The starting design is an antibody Fv set against a pentapeptide repeat-containing protein from Cyanophyceae.

Target: MSYSVLDLVRDYAAGRRDFQGIELPQADLRGIHLAGADLRSADFRGANLAGANLRGCDLSFADFTGANLSGADLRGCLLFGSDFRGALLEGALLDHADYDAYTHFPAGFDPKAHRLHNISAGVSQ

Starting design: VH: QVQLQESGAGLVKPSETLSLTCGVAGGSILDYNSSWIRQPPGKGLEWIGEILRFGYIFYNPSLKSRVTISVDTSKSQFSLKLSSVTAADTAVYYCARTIEDDDGTGPFAYWGQGTLVTVSS VL: DIQMTQSPSILSASVGDRVTITCRASQSIDDWLAWYQQKPGKAPTLVIYDATTLHSGVPSRFSGTESGTEFTLTISSLQPDDFATYYCQQYDSLPYTFGQGTKLEIK

Co-folded model of the target and the binder:
């Protein structure tokens, strides 16, 4: 009775874009197409999102700890307060994604080197 | 295709509130970042604030206490209110949109024609 | 706030001249820089973005360069339509900031 990957794929194909707070920890989401979706506060802990198309999503406050995002397209995403600690980001596309002071990246990851945009650097919130 | 047009009163009295609306044709407001920008006569450009995709709003800290930006998606409009105006707020006011619909941050590729607002007694 | 300093403030030139306008950022902005052209009474129009990329429809005589925090706009052979005011703008960090402008005048 829980919300499944199949449910997500079906609902997105039907035009739904609001997926705030969905819980898919450890899910197999390889190559999923979710461009433009609202995924705020989603739980993707340990999920496999390798090669996923997440372009232009709102991923704010989503939990990606331990997730595989290798080769995923994250360009133009909102990442406010997202947690990527322990995530795999090799080959991921991140150009023009926005992050803030509460976004957590894997050890050794430099968001400026990946052309991410720090929304909080010049503006008080 | 994407077209922006500013509208509102061109004359505002000191201490009152400046109010402008930007109408957007040829695109969805919340699919891209849109800004208000102003230019005092004979001077340079100043960014006022921005509505990001998904509806997040950020203001220039220099104006934050006086500025409100809002959106009405049913009318394809976003609005600027600037309270407690003085002669220093006299400027041409532009609305503008970034170049990429889905890619987030970018330069302003689409501009309205601009509207002069004069603050005078 | 990131300050953008343009030079010169005014540049007098003749049709056919090669002109260069400089913009300096007060800190690193990577290549998050745009150049705009503005004619009197008109809104700015985008010329170059990401420091070196020519916007669609802009003539190839316009080019941009980047070196550290210094950026240039070059017009290789000035045409009558190019006399205008030019602004640089950073979009690395909010608040977005513009240079004070360079007015390119006919000599």
């Amino acid at each position: 009775m829980s919300y499944s990957v199949l449910d997500l794929v079906r609902d997105y194909a039907a035009g739904r874009r609001d997926f705030q707070g969905i819980e898919l920890p450890q899910a197999d989401l390889r190559g999923i197409h979710l461009a433009g979706a609202d995924l705020r506060s989603a739980d993707f802990r340990g999920a496999n999102l390798a090669g996923a198309n997440l372009r232009g999503c709102d991923l704010s406050f989503a939990d990606f700890t331990g997730a595989n995002l290798s080769g995923a397209d994250l360009r133009g995403c909102l990442l406010f307060g997202s947690d990527f600690r322990g995530a795999l980001l090799e080959g991921a596309l991140l150009d023009h994604a926005d992050y803030d002071a509460y976004t957590h990246f894997p050890a050794g990851f430099d968001p400026k080197a990946h052309r991410l945009h720090n929304i909080s650097a010049g503006v008080s919130q | 295709q994407v077209q922006l047009q500013e509208s509102g009163a061109g004359l505002v009295k000191p201490s009152e509130t400046l109010s402008l609306t930007c109408g957007v044709a040829g695109g969805s407001i919340l699919d891209y970042n849109s800004s208000w920008i102003r230019q005092p006569p004979g001077k340079g450009l100043e960014w006022i604030g921005e509505i990001l995709r998904f509806g997040y709003i950020f203001y220039n800290p220099s104006l934050k206490s006086r500025v409100t930006i809002s959106v009405d998606t049913s009318k394809s409009q976003f609005s600027l209110k600037l309270s407690s105006v003085t002669a220093a707020d006299t400027a041409v006011y532009y609305c503008a949109r970034t170049i990429e619909d889905d890619d987030g941050t970018g330069p302003f590729a689409y501009w309205g024609q601009g509207t002069l607002v004069t603050v005078s007694s | 706030d990131i300050q953008m300093t343009q030079s010169p403030s005014i540049l007098s030139a003749s049709v056919g001249d090669r002109v260069t306008i400089t913009c300096r950022a007060s800190q690193s902005i990577d290549d998050w820089l745009a150049w705009y052209q503005q004619k009197p009474g008109k809104a700015p129009t985008l010329v170059i973005y990401d420091a070196t990329t020519l916007h669609s429809g802009v003539p190839s005589r316009f080019s941009g360069t980047e070196s550290g925090t210094e950026f240039t706009l070059t017009i290789s052979s000035l045409q009558p339509d190019d006399f205008a005011t030019y602004y640089c703008q950073q979009y690395d960090s909010l608040p977005y900031t513009f240079g004070q402008g360079t007015k390119l005048e006919i000599k």

Numbering is sequential along each chain. Binder residues are marked heavy or light, and all others belong to the target. In CDR-H2, heavy Phe54 and heavy Tyr56 cover a patch around Asp58, Leu78 and Phe80, while heavy Arg53 pairs with Asp98. CDR-H3 reaches Arg55 and His96, and the light chain meets Arg115, His117 and Ile119.

All structures and binding effects here are computed, not measured. Each step mutates the best design so far, called the reference.

Problem: Does heavy L52R/Y56G damage binding?

Solution: It does; predicted binding suffers greatly. Heavy Leu52 and heavy Tyr56 normally rest against Phe80, and the tyrosine hydrogen-bonds to Asp58. The variant cannot be placed reliably, but removing a ring and adding charge beside a hydrophobic patch are plausible causes.

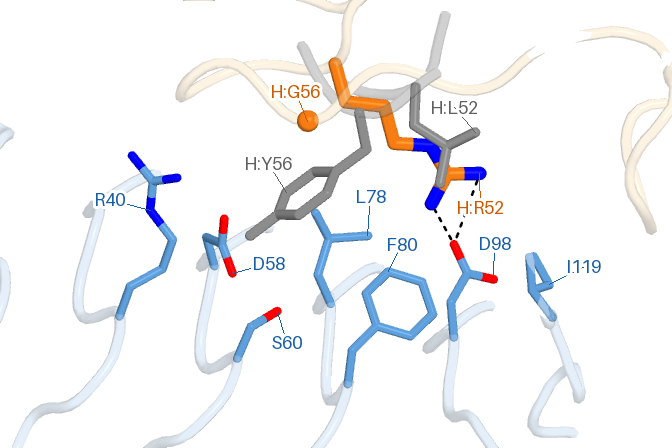
Heavy L52R/Y56G near Asp58, Leu78 and Phe80, with old side chains gray, new ones orange and target residues blue. These views use one predicted model apiece and draw its polar contacts as dashes; the text follows the consensus of the predictions, so the two can differ.

Problem: Is heavy D102E/D103P helpful, harmful or neutral?

Solution: Helpful, by prediction, and it becomes the reference. The longer heavy Glu102 reaches His96. Heavy Pro103 gives up a salt bridge to Arg55 to lie against that residue and Gly76. Closer packing or a stiffer loop may outweigh the lost charge pair.

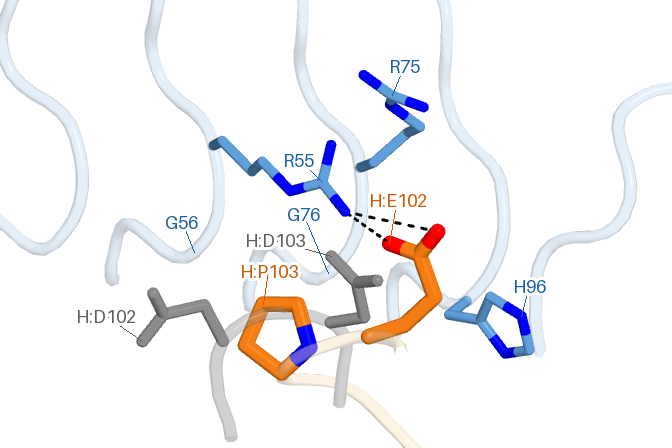
Heavy D102E/D103P beside Arg55, Gly76 and His96.

Problem: Would heavy I99T/G106K hurt the binder's grip?

Solution: No, the modelled grip improves, and both mutations are kept. Neither position holds a steady target contact before or after in this comparison, so contacts do not explain the gain.

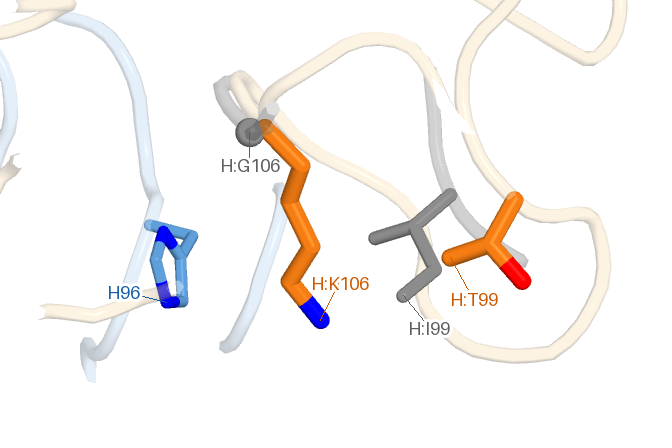
Heavy I99T/G106K with His96.

Problem: How would binding shift with heavy L52F/F54H/Y56I?

Solution: It is predicted to weaken sharply. Heavy Phe52 gains packing and heavy His54 finds hydrogen bonds, but the histidine leaves Leu78, and heavy Ile56 retains only Phe80. Salt bridges from heavy Arg53 to Asp98 and light Asp50 to Arg115 also vanish, suggesting wider disruption.

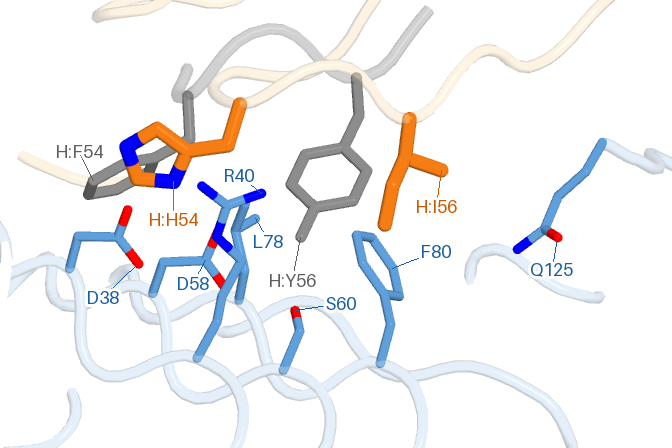
Heavy F54H/Y56I among Asp38, Arg40, Asp58 and Phe80.

Problem: Does heavy T105A/P107G with light L94Y damage binding?

Solution: It doesn't; computed binding improves, making this the reference. Where leucine only grazes Ile119, light Tyr94 settles against it and adds a backbone hydrogen bond to Ala121. His96 gains packing from heavy Ala105 and hydrogen bonds from light Asp50 and the heavy Pro103 backbone. Heavy Gly107 has no steady contact, and no single mutation can be credited.

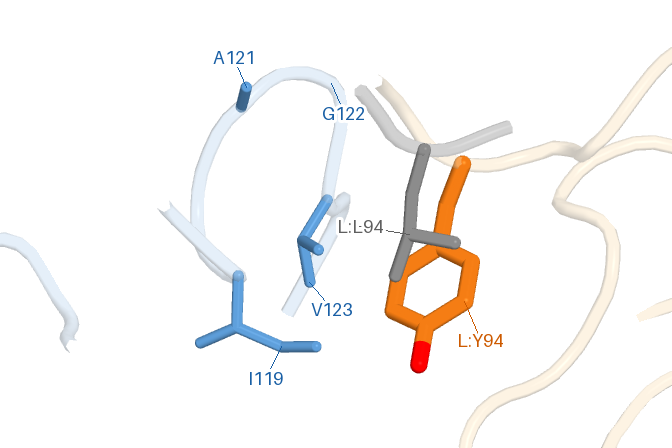
Light L94Y beside Ile119 and Ala121.

Problem: Does heavy F54Y/Y56W with light S93W help, hurt or change nothing?

Solution: It hurts predicted binding badly. Heavy Tyr54 gains hydrogen bonds to the target backbone but leaves Leu78. Heavy Trp56 still bonds to Asp58, and light Trp93 still meets Ala121. CDR-H3 loses two contacts with His96, perhaps because the bulkier rings shift the binder.

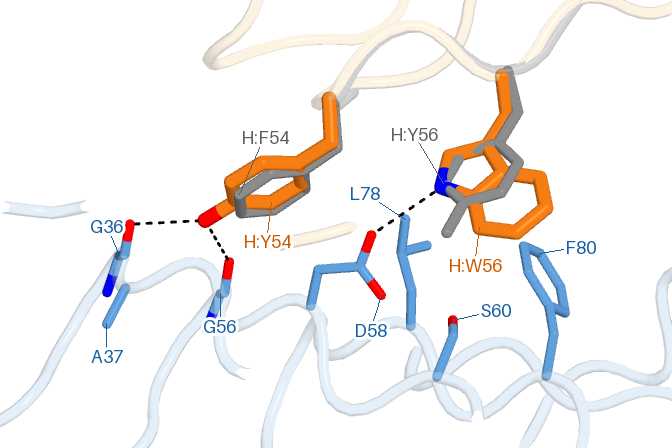
Heavy F54Y/Y56W near Gly36, Gly56, Asp58 and Phe80.

Problem: Would heavy Y56L with light Y94F loosen the grip?

Solution: Yes, the modelled grip weakens greatly. Heavy Leu56 keeps Phe80 but loses Leu78 and the Asp58 hydrogen bond, while light Phe94 loses the backbone bond to Ala121. Hydrophobicity alone seems insufficient at one or both sites.

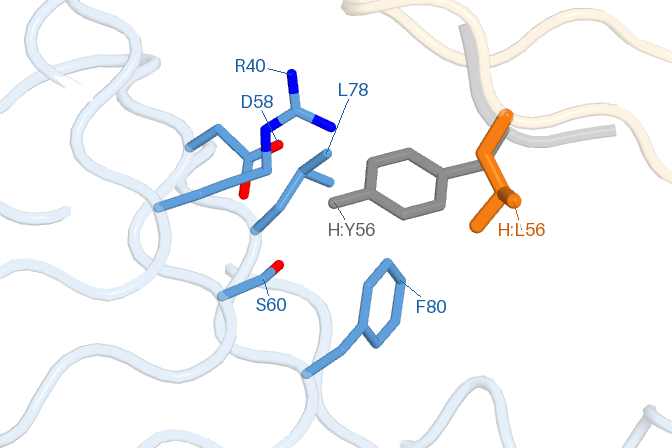
Heavy Y56L with Asp58, Leu78 and Phe80.

Problem: How would binding respond to heavy F54N with light D31Y?

Solution: It is expected to fall steeply. Of the phenylalanine's broad footprint, the small, polar heavy Asn54 retains only Leu78, and neighbouring bonds to Asp58, Cys77 and Asp98 disappear. Light Tyr31 exchanges a salt bridge with Arg115 for a hydrogen bond and packing. Either change could be costly.

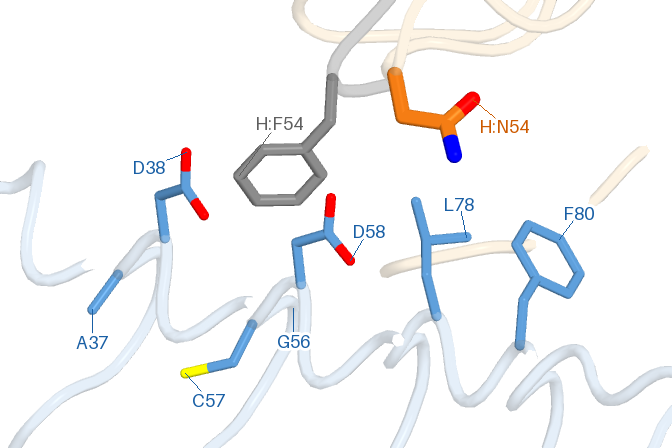
Heavy F54N among Ala37, Asp38, Cys57 and Leu78.

Problem: Does heavy Y56H/P103Y with light Y94S impair binding?

Solution: It does; computed binding suffers severely. Heavy His56 preserves the tyrosine's contacts, so the cause may lie elsewhere. Heavy Tyr103 loses Arg55 and His96, light Ser94 loses Ala121, and heavy Arg53 no longer pairs with Asp98.

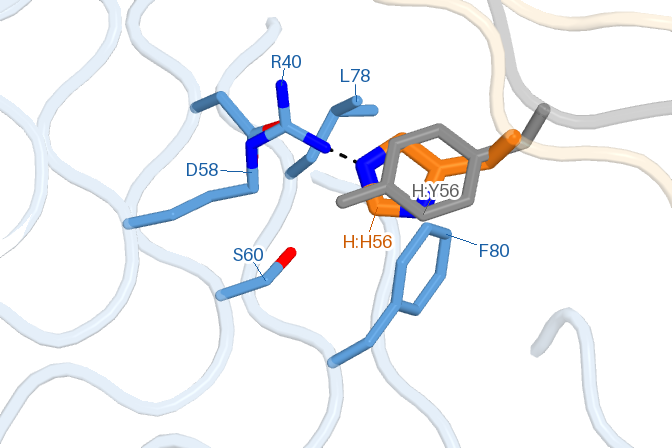
Heavy Y56H beside Asp58, Leu78 and Phe80.

Problem: Is heavy G104L/K106H helpful, harmful or neutral?

Solution: Very harmful, by prediction. In the present reference, heavy Lys106 forms a salt bridge with Asp98, which the mostly neutral histidine loses. Heavy Leu104 only brushes His96, and replacing a flexible glycine may distort the loop, since heavy Glu102 and heavy Pro103 both lose their His96 contacts.

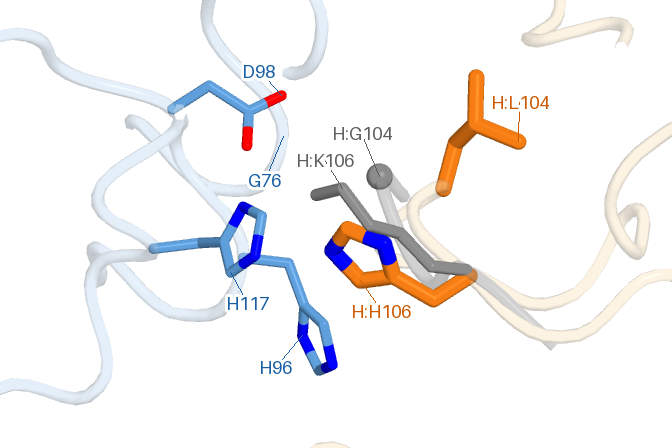
Heavy G104L/K106H near His96, Asp98 and His117.

Problem: Would light D30R/Y94G hurt the grip?

Solution: No, predicted binding holds about steady, and the reference stays. Light Arg30 reaches the backbone of Lys112, His114 and Leu116. Light Gly94 loses Ile119 but keeps the Ala121 bond, which needs no side chain. Gains and losses may cancel.

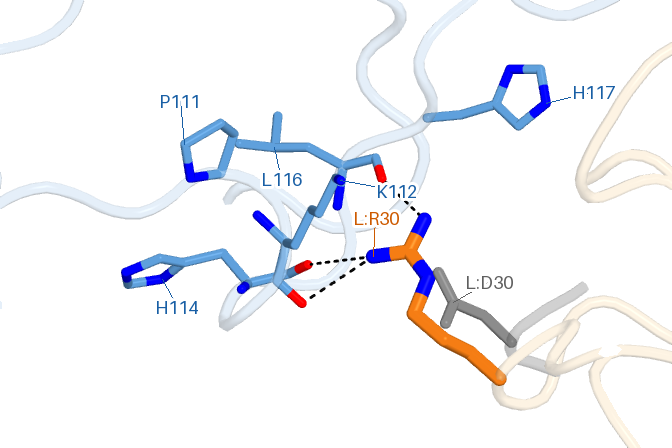
Light D30R with Lys112, His114 and Leu116.

Problem: How would binding shift with heavy F58S/A105G?

Solution: It is predicted to weaken. Heavy Ser58 trades ring packing against Ile119 for a hydrogen bond to the Gly122 backbone, and heavy Gly105 scarcely reaches His96. The new bond apparently cannot repay the lost nonpolar contact.

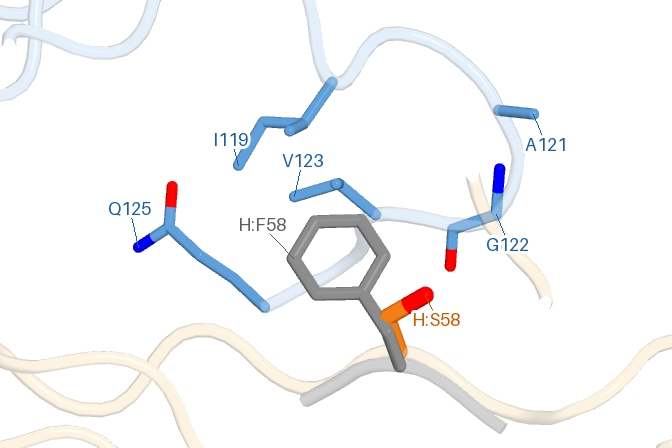
Heavy F58S near Ile119 and Gly122.

Problem: Does heavy F54N/Y56N/G104S damage binding?

Solution: It does; modelled binding drops drastically. No reliable placement emerges, so the new contacts are unknown. Two small amides probably cannot replace the rings covering Asp58, Leu78 and Phe80, though heavy Ser104 may also contribute.

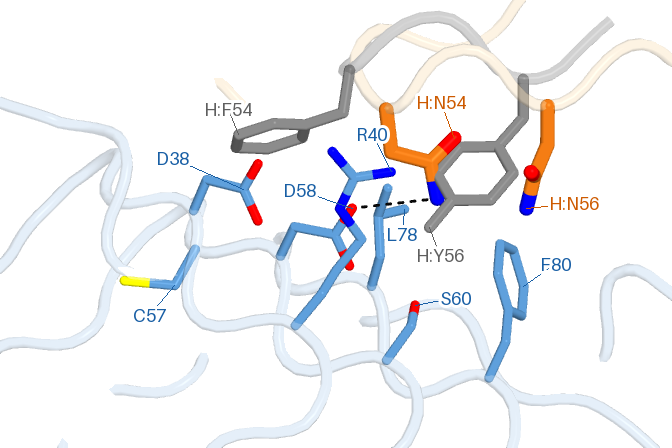
Heavy F54N/Y56N among Asp58, Leu78 and Phe80.

Problem: Does heavy F54Y/A105T with light D50M help, hurt or change nothing?

Solution: It hurts computed binding greatly. Uncharged light Met50 loses the Arg115 salt bridge and His96 hydrogen bond, while heavy Thr105 hardly meets His96. Heavy Tyr54 bonds to the Gly36 and Gly56 backbones, seemingly too little compensation.

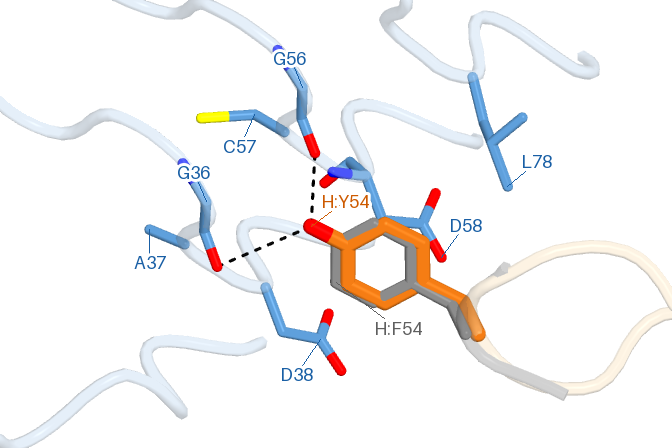
Heavy F54Y beside Gly36, Gly56 and Leu78.

Problem: Would heavy K106H with light Y94R loosen the grip?

Solution: Yes, the predicted grip is much weaker. Heavy His106 again lacks the Asp98 salt bridge, and heavy Pro103 loses its bond to His96. Light Arg94 bonds to the backbone of Ile119 instead of Ala121. The repeated loss suggests that the lysine matters, although no step isolates it.

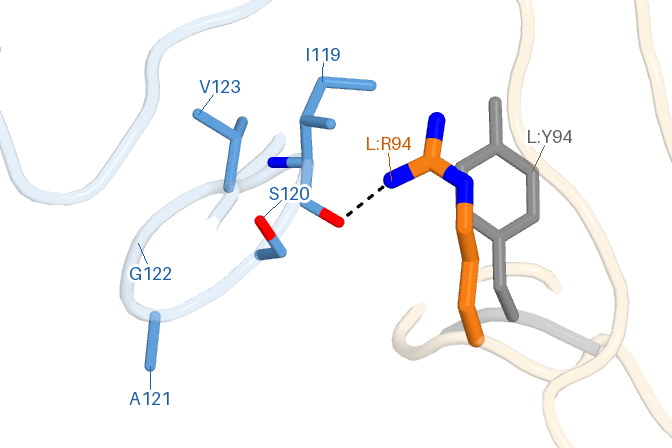
Light Y94R near Ile119 and Ala121.

Problem: How would binding respond to heavy E102D/A105P?

Solution: It is expected to weaken. Heavy Asp102 leaves His96 to pair with Arg55, and heavy Pro105 touches His96, Asp98 and His117. However, heavy Pro103 loses Arg55, Arg75 and His96, suggesting a less suitable loop shape.

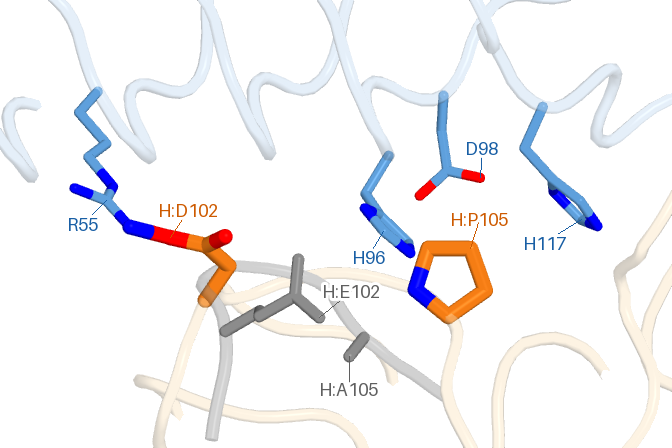
Heavy E102D/A105P near Arg55, His96 and Asp98, with the old binder laid onto the new pose.

Problem: Does heavy R53L with light Y94D impair binding?

Solution: It does; predicted binding suffers. Heavy Leu53 rests against Gly56 but cannot reproduce arginine's salt bridge to Asp98 or its hydrogen bonds to the Gly76 and Cys77 backbone. Light Asp94 loses the Ile119 packing and Ala121 bond, which probably adds to the cost.

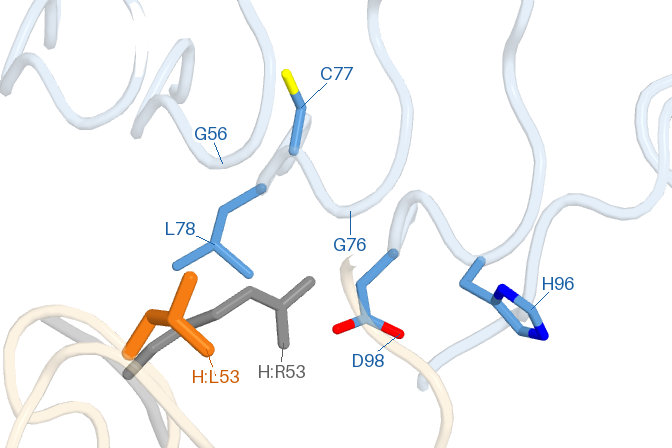
Heavy R53L with Gly56, Gly76, Cys77 and Asp98.

The best design carries heavy I99T/D102E/D103P/T105A/G106K/P107G and light L94Y. It is predicted to bind far better than the start, with a confidently modelled interface.

Final design: VH: QVQLQESGAGLVKPSETLSLTCGVAGGSILDYNSSWIRQPPGKGLEWIGEILRFGYIFYNPSLKSRVTISVDTSKSQFSLKLSSVTAADTAVYYCARTTEDEPGAKGFAYWGQGTLVTVSS VL: DIQMTQSPSILSASVGDRVTITCRASQSIDDWLAWYQQKPGKAPTLVIYDATTLHSGVPSRFSGTESGTEFTLTISSLQPDDFATYYCQQYDSYPYTFGQGTKLEIK

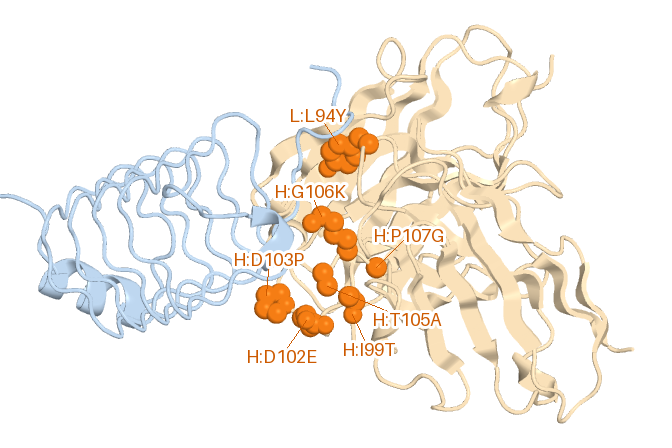
The final complex, with the target pale blue, the binder pale orange and mutated side chains as orange spheres.

The predictions favor aromatic cover around Leu78 and Phe80: heavy Phe54 for broad packing, and heavy Tyr56 for packing plus a hydrogen bond to Asp58. They favor positive charges at heavy Arg53 and heavy Lys106 facing Asp98, and acids at light Asp31 and light Asp50 facing Arg115. Around His96, the preferred loop combines heavy Glu102 with the compact heavy Pro103, heavy Gly104 and heavy Ala105, alongside the ring of light Trp32. Heavy Phe58 and light Tyr94 cover Ile119, although light Gly94 is tolerated together with light Arg30.

Because the mutations come in groups, these individual preferences are inferences. On that evidence, the predictions favor leaving the CDR-H2 rings intact and avoiding changes that break the charge pairs with Asp98 and Arg115, pull CDR-H3 off His96, or trade broad packing for an isolated hydrogen bond.